Shaping a nanobody against an Acidiplasma AMP-binding protein

The target was an AMP-binding protein from Acidiplasma, possibly a single domain of it. The site was a mostly helical surface, edged by loops, that mixed charged and hydrophobic side chains. Every structure and binding effect described here was computed, and none was measured.

Target sequence: MQNQSFLLYDIFSNNVLKNPNKIAIIFNNIKITYNEVKRRADKLANWFTLNGYRKGDITVVHLPNSPDFLIAHLAISKLGGIISTMHMPYARADIKNALEEIKPAFIITESRYKNTDLIKLFEELSNEIGISPRLIFRSEEDIPSHTTLERIYKDSNITNDAPQQMNYMIMIAWDYFLHPVPMDILRPACIHMTPS

Starting nanobody: QVQLQESGGGLVQPGGSLRLSCAASGRTSSDYVTGWFRQAPGKGREFVASINSRSGLIDYTDSVKGRFTISRDNAKNTMYLQMNNLKPEDTATYYCARQDIGLGVSPDGPKIHWGQGTQVTVSS

This is the structural model for those sequences.
Amino acid sequence: MQNQSFLLYDIFSNNVLKNPNKIAIIFNNIKITYNEVKRRADKLANWFTLNGYRKGDITVVHLPNSPDFLIAHLAISKLGGIISTMHMPYARADIKNALEEIKPAFIITESRYKNTDLIKLFEELSNEIGISPRLIFRSEEDIPSHTTLERIYKDSNITNDAPQQMNYMIMIAWDYFLHPVPMDILRPACIHMTPS
Amino acid sequence: QVQLQESGGGLVQPGGSLRLSCAASGRTSSDYVTGWFRQAPGKGREFVASINSRSGLIDYTDSVKGRFTISRDNAKNTMYLQMNNLKPEDTATYYCARQDIGLGVSPDGPKIHWGQGTQVTVSS
């Protein structure tokens, strides 16, 4: 399989040109256009380049089925990067085992899941394992001490001047050993997402 | 800023051919999606064809498949639309469009750049 790591973002971008104002995602009662999905994905991808993303780095995505799940996949696809999707219901021991195997450079996760403080969990596990991933949290509450997806999307300092030091690799961007990945984003259609 | 200039429109008989050009100038990137849209009088602007510079993916609207061919010349920073077997229904103002998909992003939202249009009239 050649060049499949970029294919997701490139297919999506063709749809943005074709129908920029069309609704791309319906999530609960929220409707997000192709333009806005692309804008958020581009901001996140640029954040990665400004924050030390390197060829071969693995990003763990630990998010529910949500617009940010798709946006994370699009951003990593734009970079030609490697993504490993982690199942949200995993218990601490399962998460630890996965992180030991993957040793990711970046983790995108919720700040909280049910009764669990995921900020504390991932920081503790990273220390226990001896890894130092960059942590990015999805949070509706402001978390001044940590990086959040919401602040990345709104940060006016993330610009087109990101360093162009990365060389693209032909990489398979899908996670085959941890979780099923929704494949609907490869279709040129409106994506209806149900909260998981 | 990217500036786009269409050319090659004109009057042609049904069954005839035209080749449209879209020259890009100014600040450009090597990774982009570019394409053609058309607008007939009293109608909305509709998608015709696109090409992705990075993946090579090409798309056409159904009504032009097999008749129109999109291509690009990187050395001239120019996109083309070869239109064969033209029909009266193809009469429209044709616009080129370009979207940057390279690394980096403007914080001001999506950047689709439009040309000013070139008229294609298919009439006997």
């Amino acid at each position: 399989m050649q060049n499949q790591s970029f294919l997701l973002y490139d297919i999506f971008s063709n749809n943005v040109l074709k129908n920029p104002n069309k609704i791309a995602i319906i999530f609960n009662n929220i409707k997000i256009t192709y333009n806005e999905v692309k804008r958020r994905a581009d901001k996140l991808a640029n954040w990665f380049t400004l924050n030390g993303y390197r060829k071969g780095d693995i990003t763990v995505v630990h998010l529910p089925n949500s617009p940010d799940f798709l946006i994370a996949h699009l951003a990593i696809s734009k970079l030609g990067g490697i993504i490993s999707t982690m199942h949200m219901p995993y218990a601490r021991a399962d998460i630890k085992n996965a992180l030991e195997e993957i040793k990711p450079a970046f983790i995108i996760t919720e700040s909280r899941y049910k009764n669990t403080d995921l900020i504390k969990l991932f920081e503790e596990l990273s220390n226990e394992i001896g890894i130092s991933p960059r942590l990015i949290f999805r949070s509706e509450e402001d978390i001044p001490s940590h990086t959040t997806l919401e602040r990345i999307y709104k940060d006016s300092n993330i610009t087109n001047d990101a360093p162009q030091q990365m060389n693209y690799m032909i990489m398979i961007a899908w996670d085959y050993f941890l979780h099923p990945v929704p494949m609907d984003i490869l279709r040129p259609a409106c994506i209806h997402m149900t909260p998981s | 800023q990217v500036q786009l200039q269409e050319s090659g429109g004109g009057l042609v008989q049904p069954g005839g051919s035209l080749r449209l050009s879209c020259a890009a100038s100014g600040r450009t990137s090597s990774d982009y999606v570019t394409g053609w849209f058309r607008q007939a009088p009293g109608k909305g602007r509709e998608f015709v064809a696109s090409i992705n510079s990075r993946s090579g993916l090409i798309d056409y609207t159904d009504s032009v498949k097999g008749r129109f061919t999109i291509s690009r010349d990187n050395a001239k920073n120019t996109m083309y639309l070869q239109m064969n077997n033209l029909k009266p229904e193809d009469t429209a103002t044709y616009y080129c469009a370009r979207q940057d998909i390279g690394l980096g992003v403007s914080p001001d939202g999506p950047k689709i750049h439009w040309g000013q249009g070139t008229q294609v009239t298919v009439s006997s």

Numbering runs sequentially along each chain, without antibody conventions. At the outset, the nanobody's CDR2 lay against target D10, I11 and N14, its framework covered L17 and K18, and CDR3 reached across to K38, K78 and N160. Each round made a pair of nanobody mutations in the working design, the best so far, so neither mutation could be judged alone.

In round 1, S50V/Q99Y was predicted to improve binding greatly and became the working design. In CDR2, S50 had only grazed target L17, whereas valine packed against both N14 and L17. In CDR3, Q99 had rested on target K38. Tyrosine kept that contact, spread over S13, V16 and L17, and hydrogen-bonded to the S13 backbone. Both mutations plausibly helped bury the hydrophobic patch around L17, and CDR2 gained hydrogen bonds to the target as well.

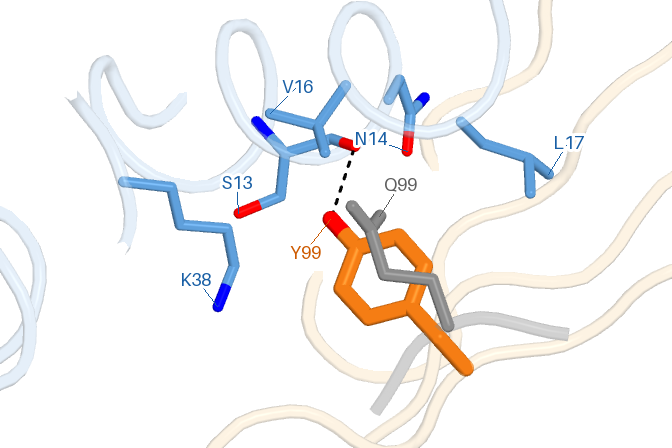
Q99Y beside target S13, V16, L17 and K38, with the old side chain gray, the new one orange and target residues blue, as in all close-ups. Each close-up shows one of several predicted models, with close polar atoms joined by dashes; the description keeps to bonds found in a majority of the models.

The round 2 variant, V50P/G109L, was compared with the working design, and its predicted binding was much worse. No reliable pose emerged. Proline may have distorted the strand that held V50 against target N14 and L17, or leucine may have strained CDR3 where glycine had skimmed target N35.

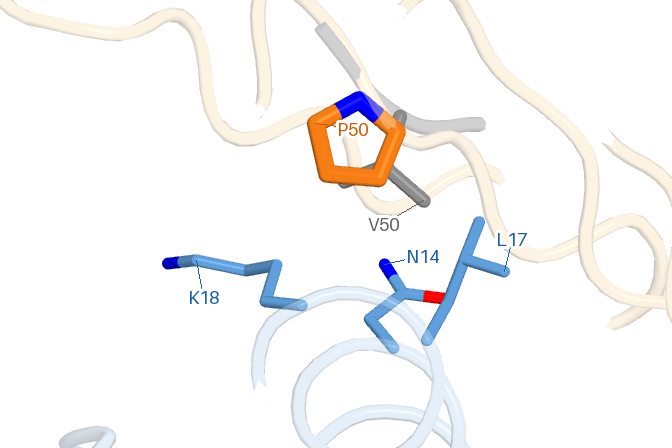
V50P overlaid on the earlier pose, near target N14, L17 and K18.

Round 3 brought Y99R/P107G, and the computed verdict was strongly destabilizing for binding. The complex could not be placed with confidence. Arginine would have set a positive charge beside target V16, L17 and K38, an unpromising fit. P107 had made little contact, but glycine there could have loosened CDR3.

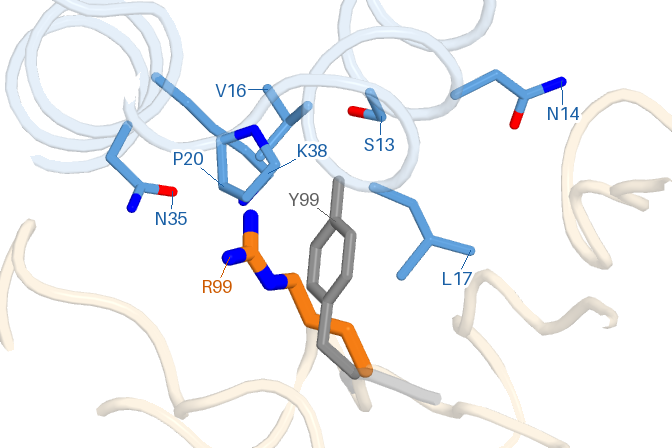
Y99R overlaid on the earlier pose, near target V16, L17 and K38.

In round 4, S29D/Y99V was predicted to weaken binding. Position 29 in CDR1 made no lasting contact as either residue. V99 reached only target L17, giving up S13, V16 and K38, so it was probably too short. CDR3 gained backbone hydrogen bonds to target K38 and K78, but CDR2 lost bonds to D10 and N14.

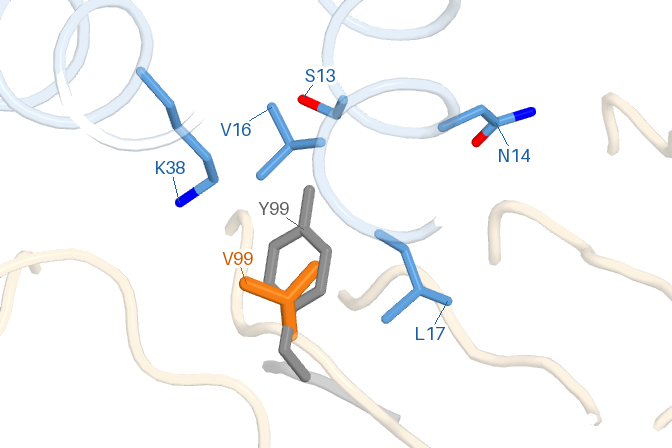
Y99V with target S13, V16, L17 and K38.

For D31I/V50Q, in round 5, modelled binding was judged far poorer, and no dependable pose was found. D31 in CDR1 had not engaged the target steadily. The likelier trouble was the longer, polar glutamine in the space where V50 had met target N14 and L17.

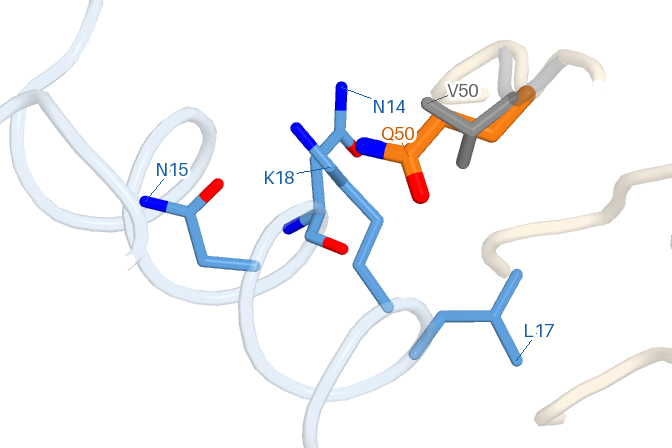
V50Q overlaid on the earlier pose, near target N14, L17 and K18.

The change in round 6 was G35I/S106T, which came out as heavily destabilizing for predicted binding. Again the pose was uncertain. G35, at the end of CDR1, had just brushed target L17, and a branched side chain may not have fitted there. S106 in CDR3 had been only lightly in touch with target R39 and N160.

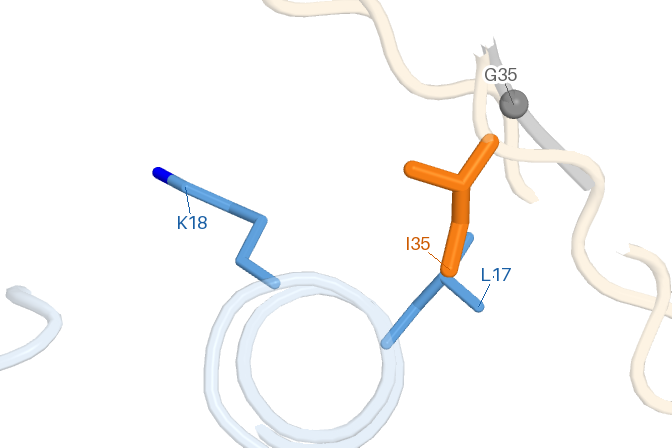
G35I overlaid on the earlier pose, near target L17 and K18.

In round 7, G56Y/G102A was expected to weaken binding sharply. Position 56 in CDR2 stayed clear of the target, while position 102 in CDR3 traded a glancing contact with target D161 for one with K78. The pose shifted. These contacts did not explain the loss, though either glycine may have allowed a useful loop conformation.

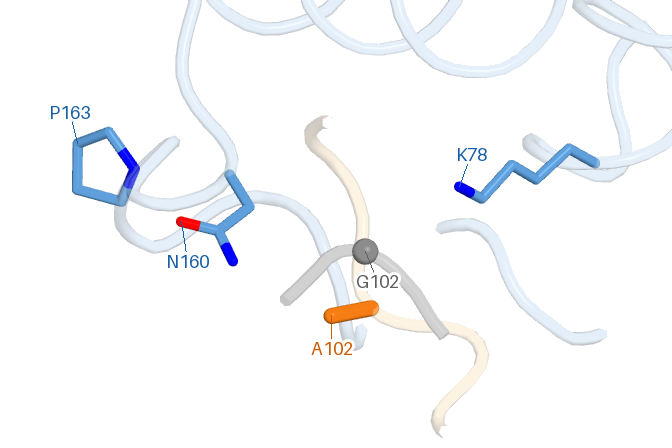
G102A with target K78, N160 and P163.

Round 8 compared Y99L/K111P with the working design, and its predicted binding was better, so it took over. Leucine gave up the tyrosine's contacts with target S13, hydrogen bond included, but kept V16, L17 and K38. Hydrophobic reach therefore seemed to matter more than the hydroxyl. K111 had made no stable contact and P111 only grazed target N35, but proline may have stiffened CDR3, where P107 now packed against target D42 and K43.

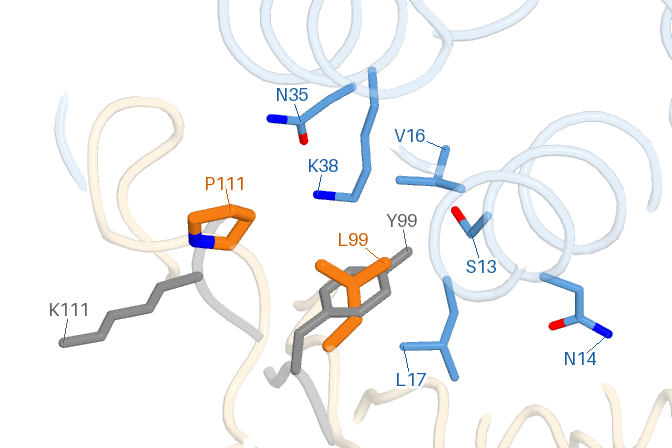
Y99L/K111P with target S13, V16, L17, N35 and K38.

Round 9 introduced L103T/I112F, both in CDR3, and the computed effect on binding was destabilizing. L103 had nestled among target T49, K78, L79 and M166, whereas threonine merely skirted A162 through Q164, perhaps being too polar for that pocket. F112 kept the isoleucine's contact with target L17 but lost P20.

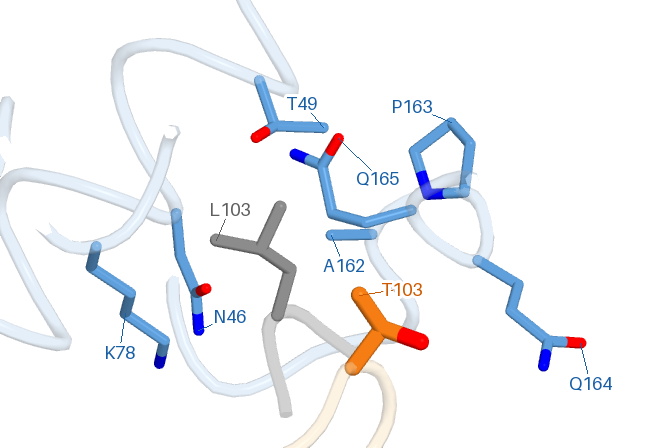
L103T with target T49, K78, A162, P163 and Q164.

In round 10, R54Y/D59M was predicted to weaken binding severely, and it yielded no trustworthy pose. In CDR2, R54 had formed a salt bridge with target D10, hydrogen-bonded to the K78 backbone and packed against F6. D59 had paired with target K18. Neutral replacements could supply neither salt bridge, a likely reason for the result.

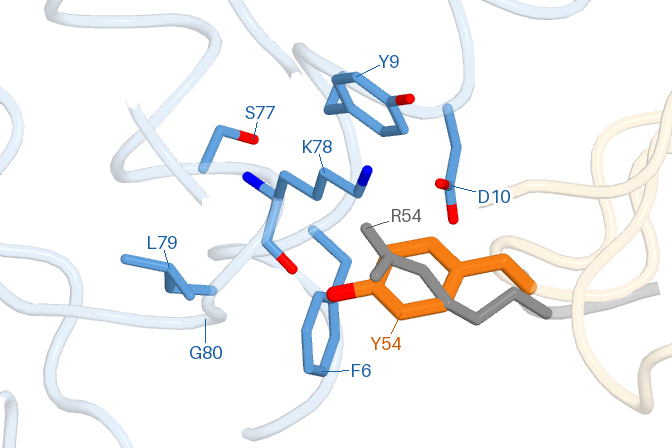
R54Y overlaid on the earlier pose, near target F6, D10 and K78.

The V33Q/P111Q variant of round 11 was judged much worse in modelled binding. V33 in CDR1 had packed against target S13, N14 and L17. Glutamine gained a hydrogen bond to N14 but let go of L17, and Q111 bonded to target K38. Meanwhile the nanobody's N52 lost its hydrogen bonds to target D10 and N14, and S55 lost its backbone bond to D10. The new polar contacts apparently could not make up for the old arrangement.

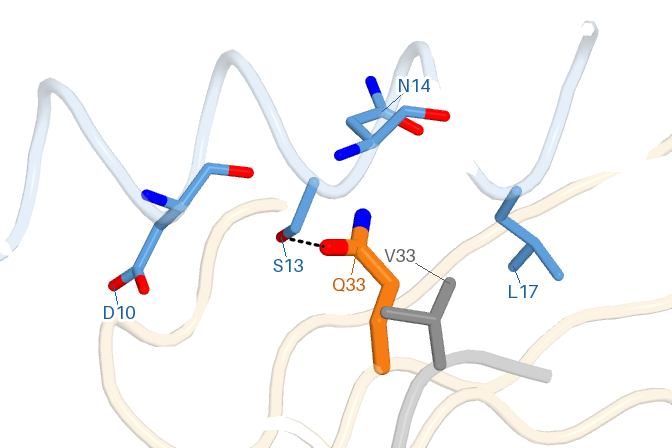
V33Q with target D10, S13, N14 and L17.

Round 12 tested L57F/I101Y, with a computed verdict of destabilized binding. L57 in CDR2 had covered target L7, D10 and I11. Phenylalanine kept only I11, adding a backbone hydrogen bond to N14. In CDR3, Y101 retained the isoleucine's packing against target Y9, reached S13 and hydrogen-bonded to D10. The pose shifted, however, with P107 leaving target D42 and K43 and D108 losing its salt bridge to target R39. The rings may have been too bulky for the original seating.

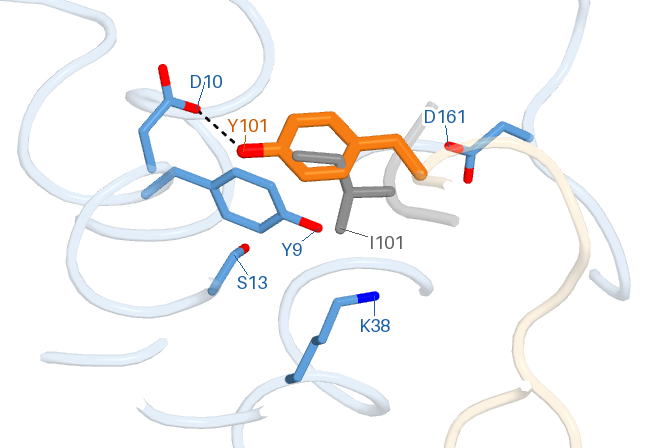
I101Y with target Y9, D10 and S13.

In round 13, R54Q/A97T was predicted to reduce binding greatly. Glutamine lost the arginine's hold on target F6, D10 and K78, making instead a backbone hydrogen bond to N167. Position 97 in CDR3 only grazed target L17 either way. The pose moved, and framework F37 came off target L17. Loss of the charged anchor seemed the more probable cause.

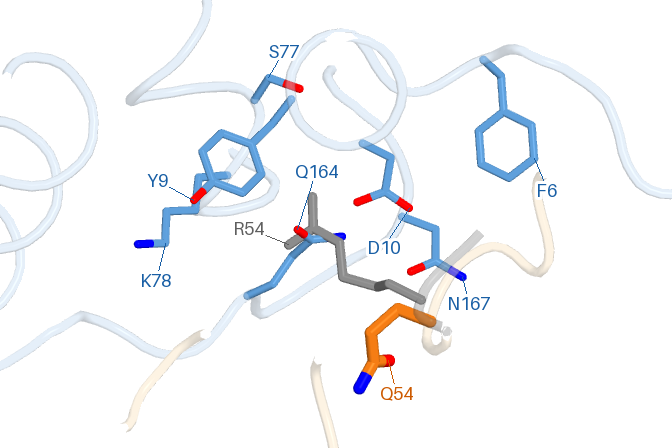
R54Q with target F6, D10, K78 and N167.

Against the working design, round 14's R54G/L57T had far worse predicted binding and no convincing pose. Glycine removed the side chain that paired with target D10, and threonine offered less hydrophobic surface to L7 and I11. Arginine had now been replaced by an aromatic, a polar and a minimal residue, each time alongside another mutation and each time with a large predicted loss.

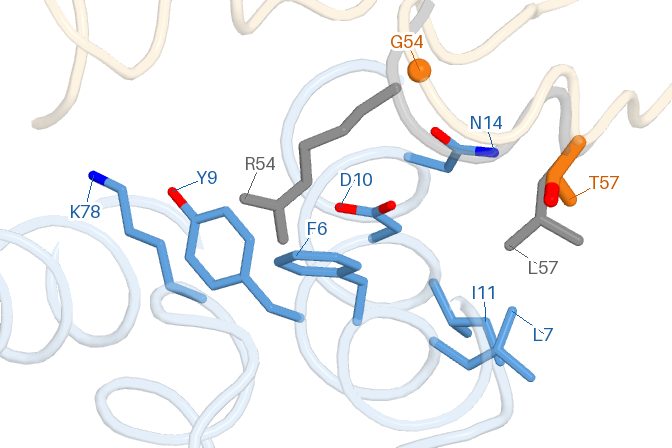
R54G/L57T overlaid on the earlier pose, near target F6, L7, D10, I11 and K78.

Round 15 brought G102S/L103V, which was computed to stabilize binding and was carried forward. G102 had only brushed target K78, while S102 hydrogen-bonded to it through the backbone. Serine's acceptance suggested that glycine was not essential here. V103 gave up target T49 but kept K78, L79 and M166, which the similarly shaped but polar threonine had not. The smaller hydrophobe may have let CDR3 settle, since D100 gained a backbone hydrogen bond to target K38, and G104 gained them to N46 and N160.

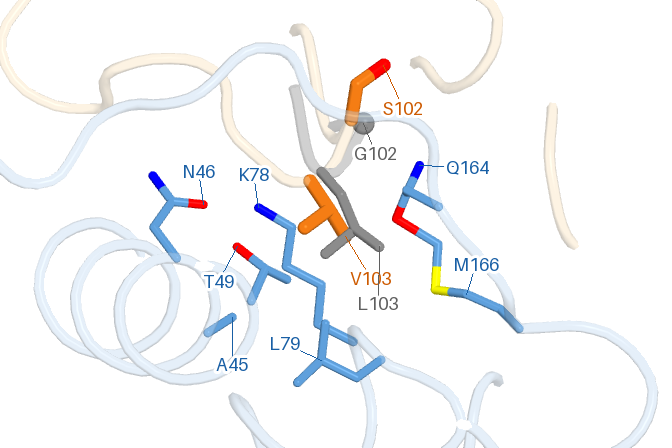
G102S/L103V with target N46, T49, K78, L79 and M166.

That variant was the best overall. It carried S50V/Q99L/G102S/L103V/K111P, had a confidently modelled interface and was predicted to bind far better than the starting nanobody.

Final nanobody: QVQLQESGGGLVQPGGSLRLSCAASGRTSSDYVTGWFRQAPGKGREFVAVINSRSGLIDYTDSVKGRFTISRDNAKNTMYLQMNNLKPEDTATYYCARLDISVGVSPDGPPIHWGQGTQVTVSS

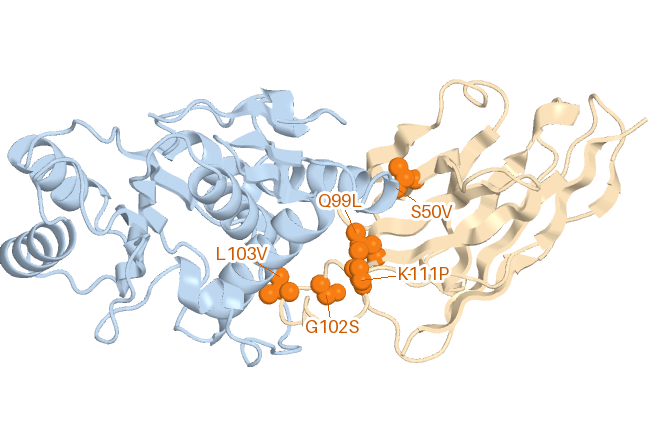
The final complex, with the target pale blue, the nanobody pale orange and side chains that differ from the start as orange spheres.

For this target, the predictions favored hydrophobic cover around target V16 and L17, supplied by nanobody V33, F37, L99 and I112, with a compact valine at 50 against target N14 and K18. Position 99 appeared to need a neutral side chain long enough to span V16, L17 and K38. Around that patch, the favored designs matched charges, pairing nanobody R54 with target D10, D59 with K18, and D108 with R39 and K43, while N52 and S55 hydrogen-bonded near D10. They also kept aliphatic residues at 57 against target L7 and I11, at 101 against Y9, and at 103 against L79 and M166, with prolines at 107 and 111 and the CDR3 backbone free to form hydrogen bonds.

Allowing for the paired mutations, the predictions argued against replacing R54, putting glutamine at 33 or 50, proline at 50, arginine or valine at 99, or threonine at 103, and adding bulk at 35, 56, 57, 101 or 112. A new side-chain hydrogen bond was not favored when it came at the expense of existing packing and salt bridges.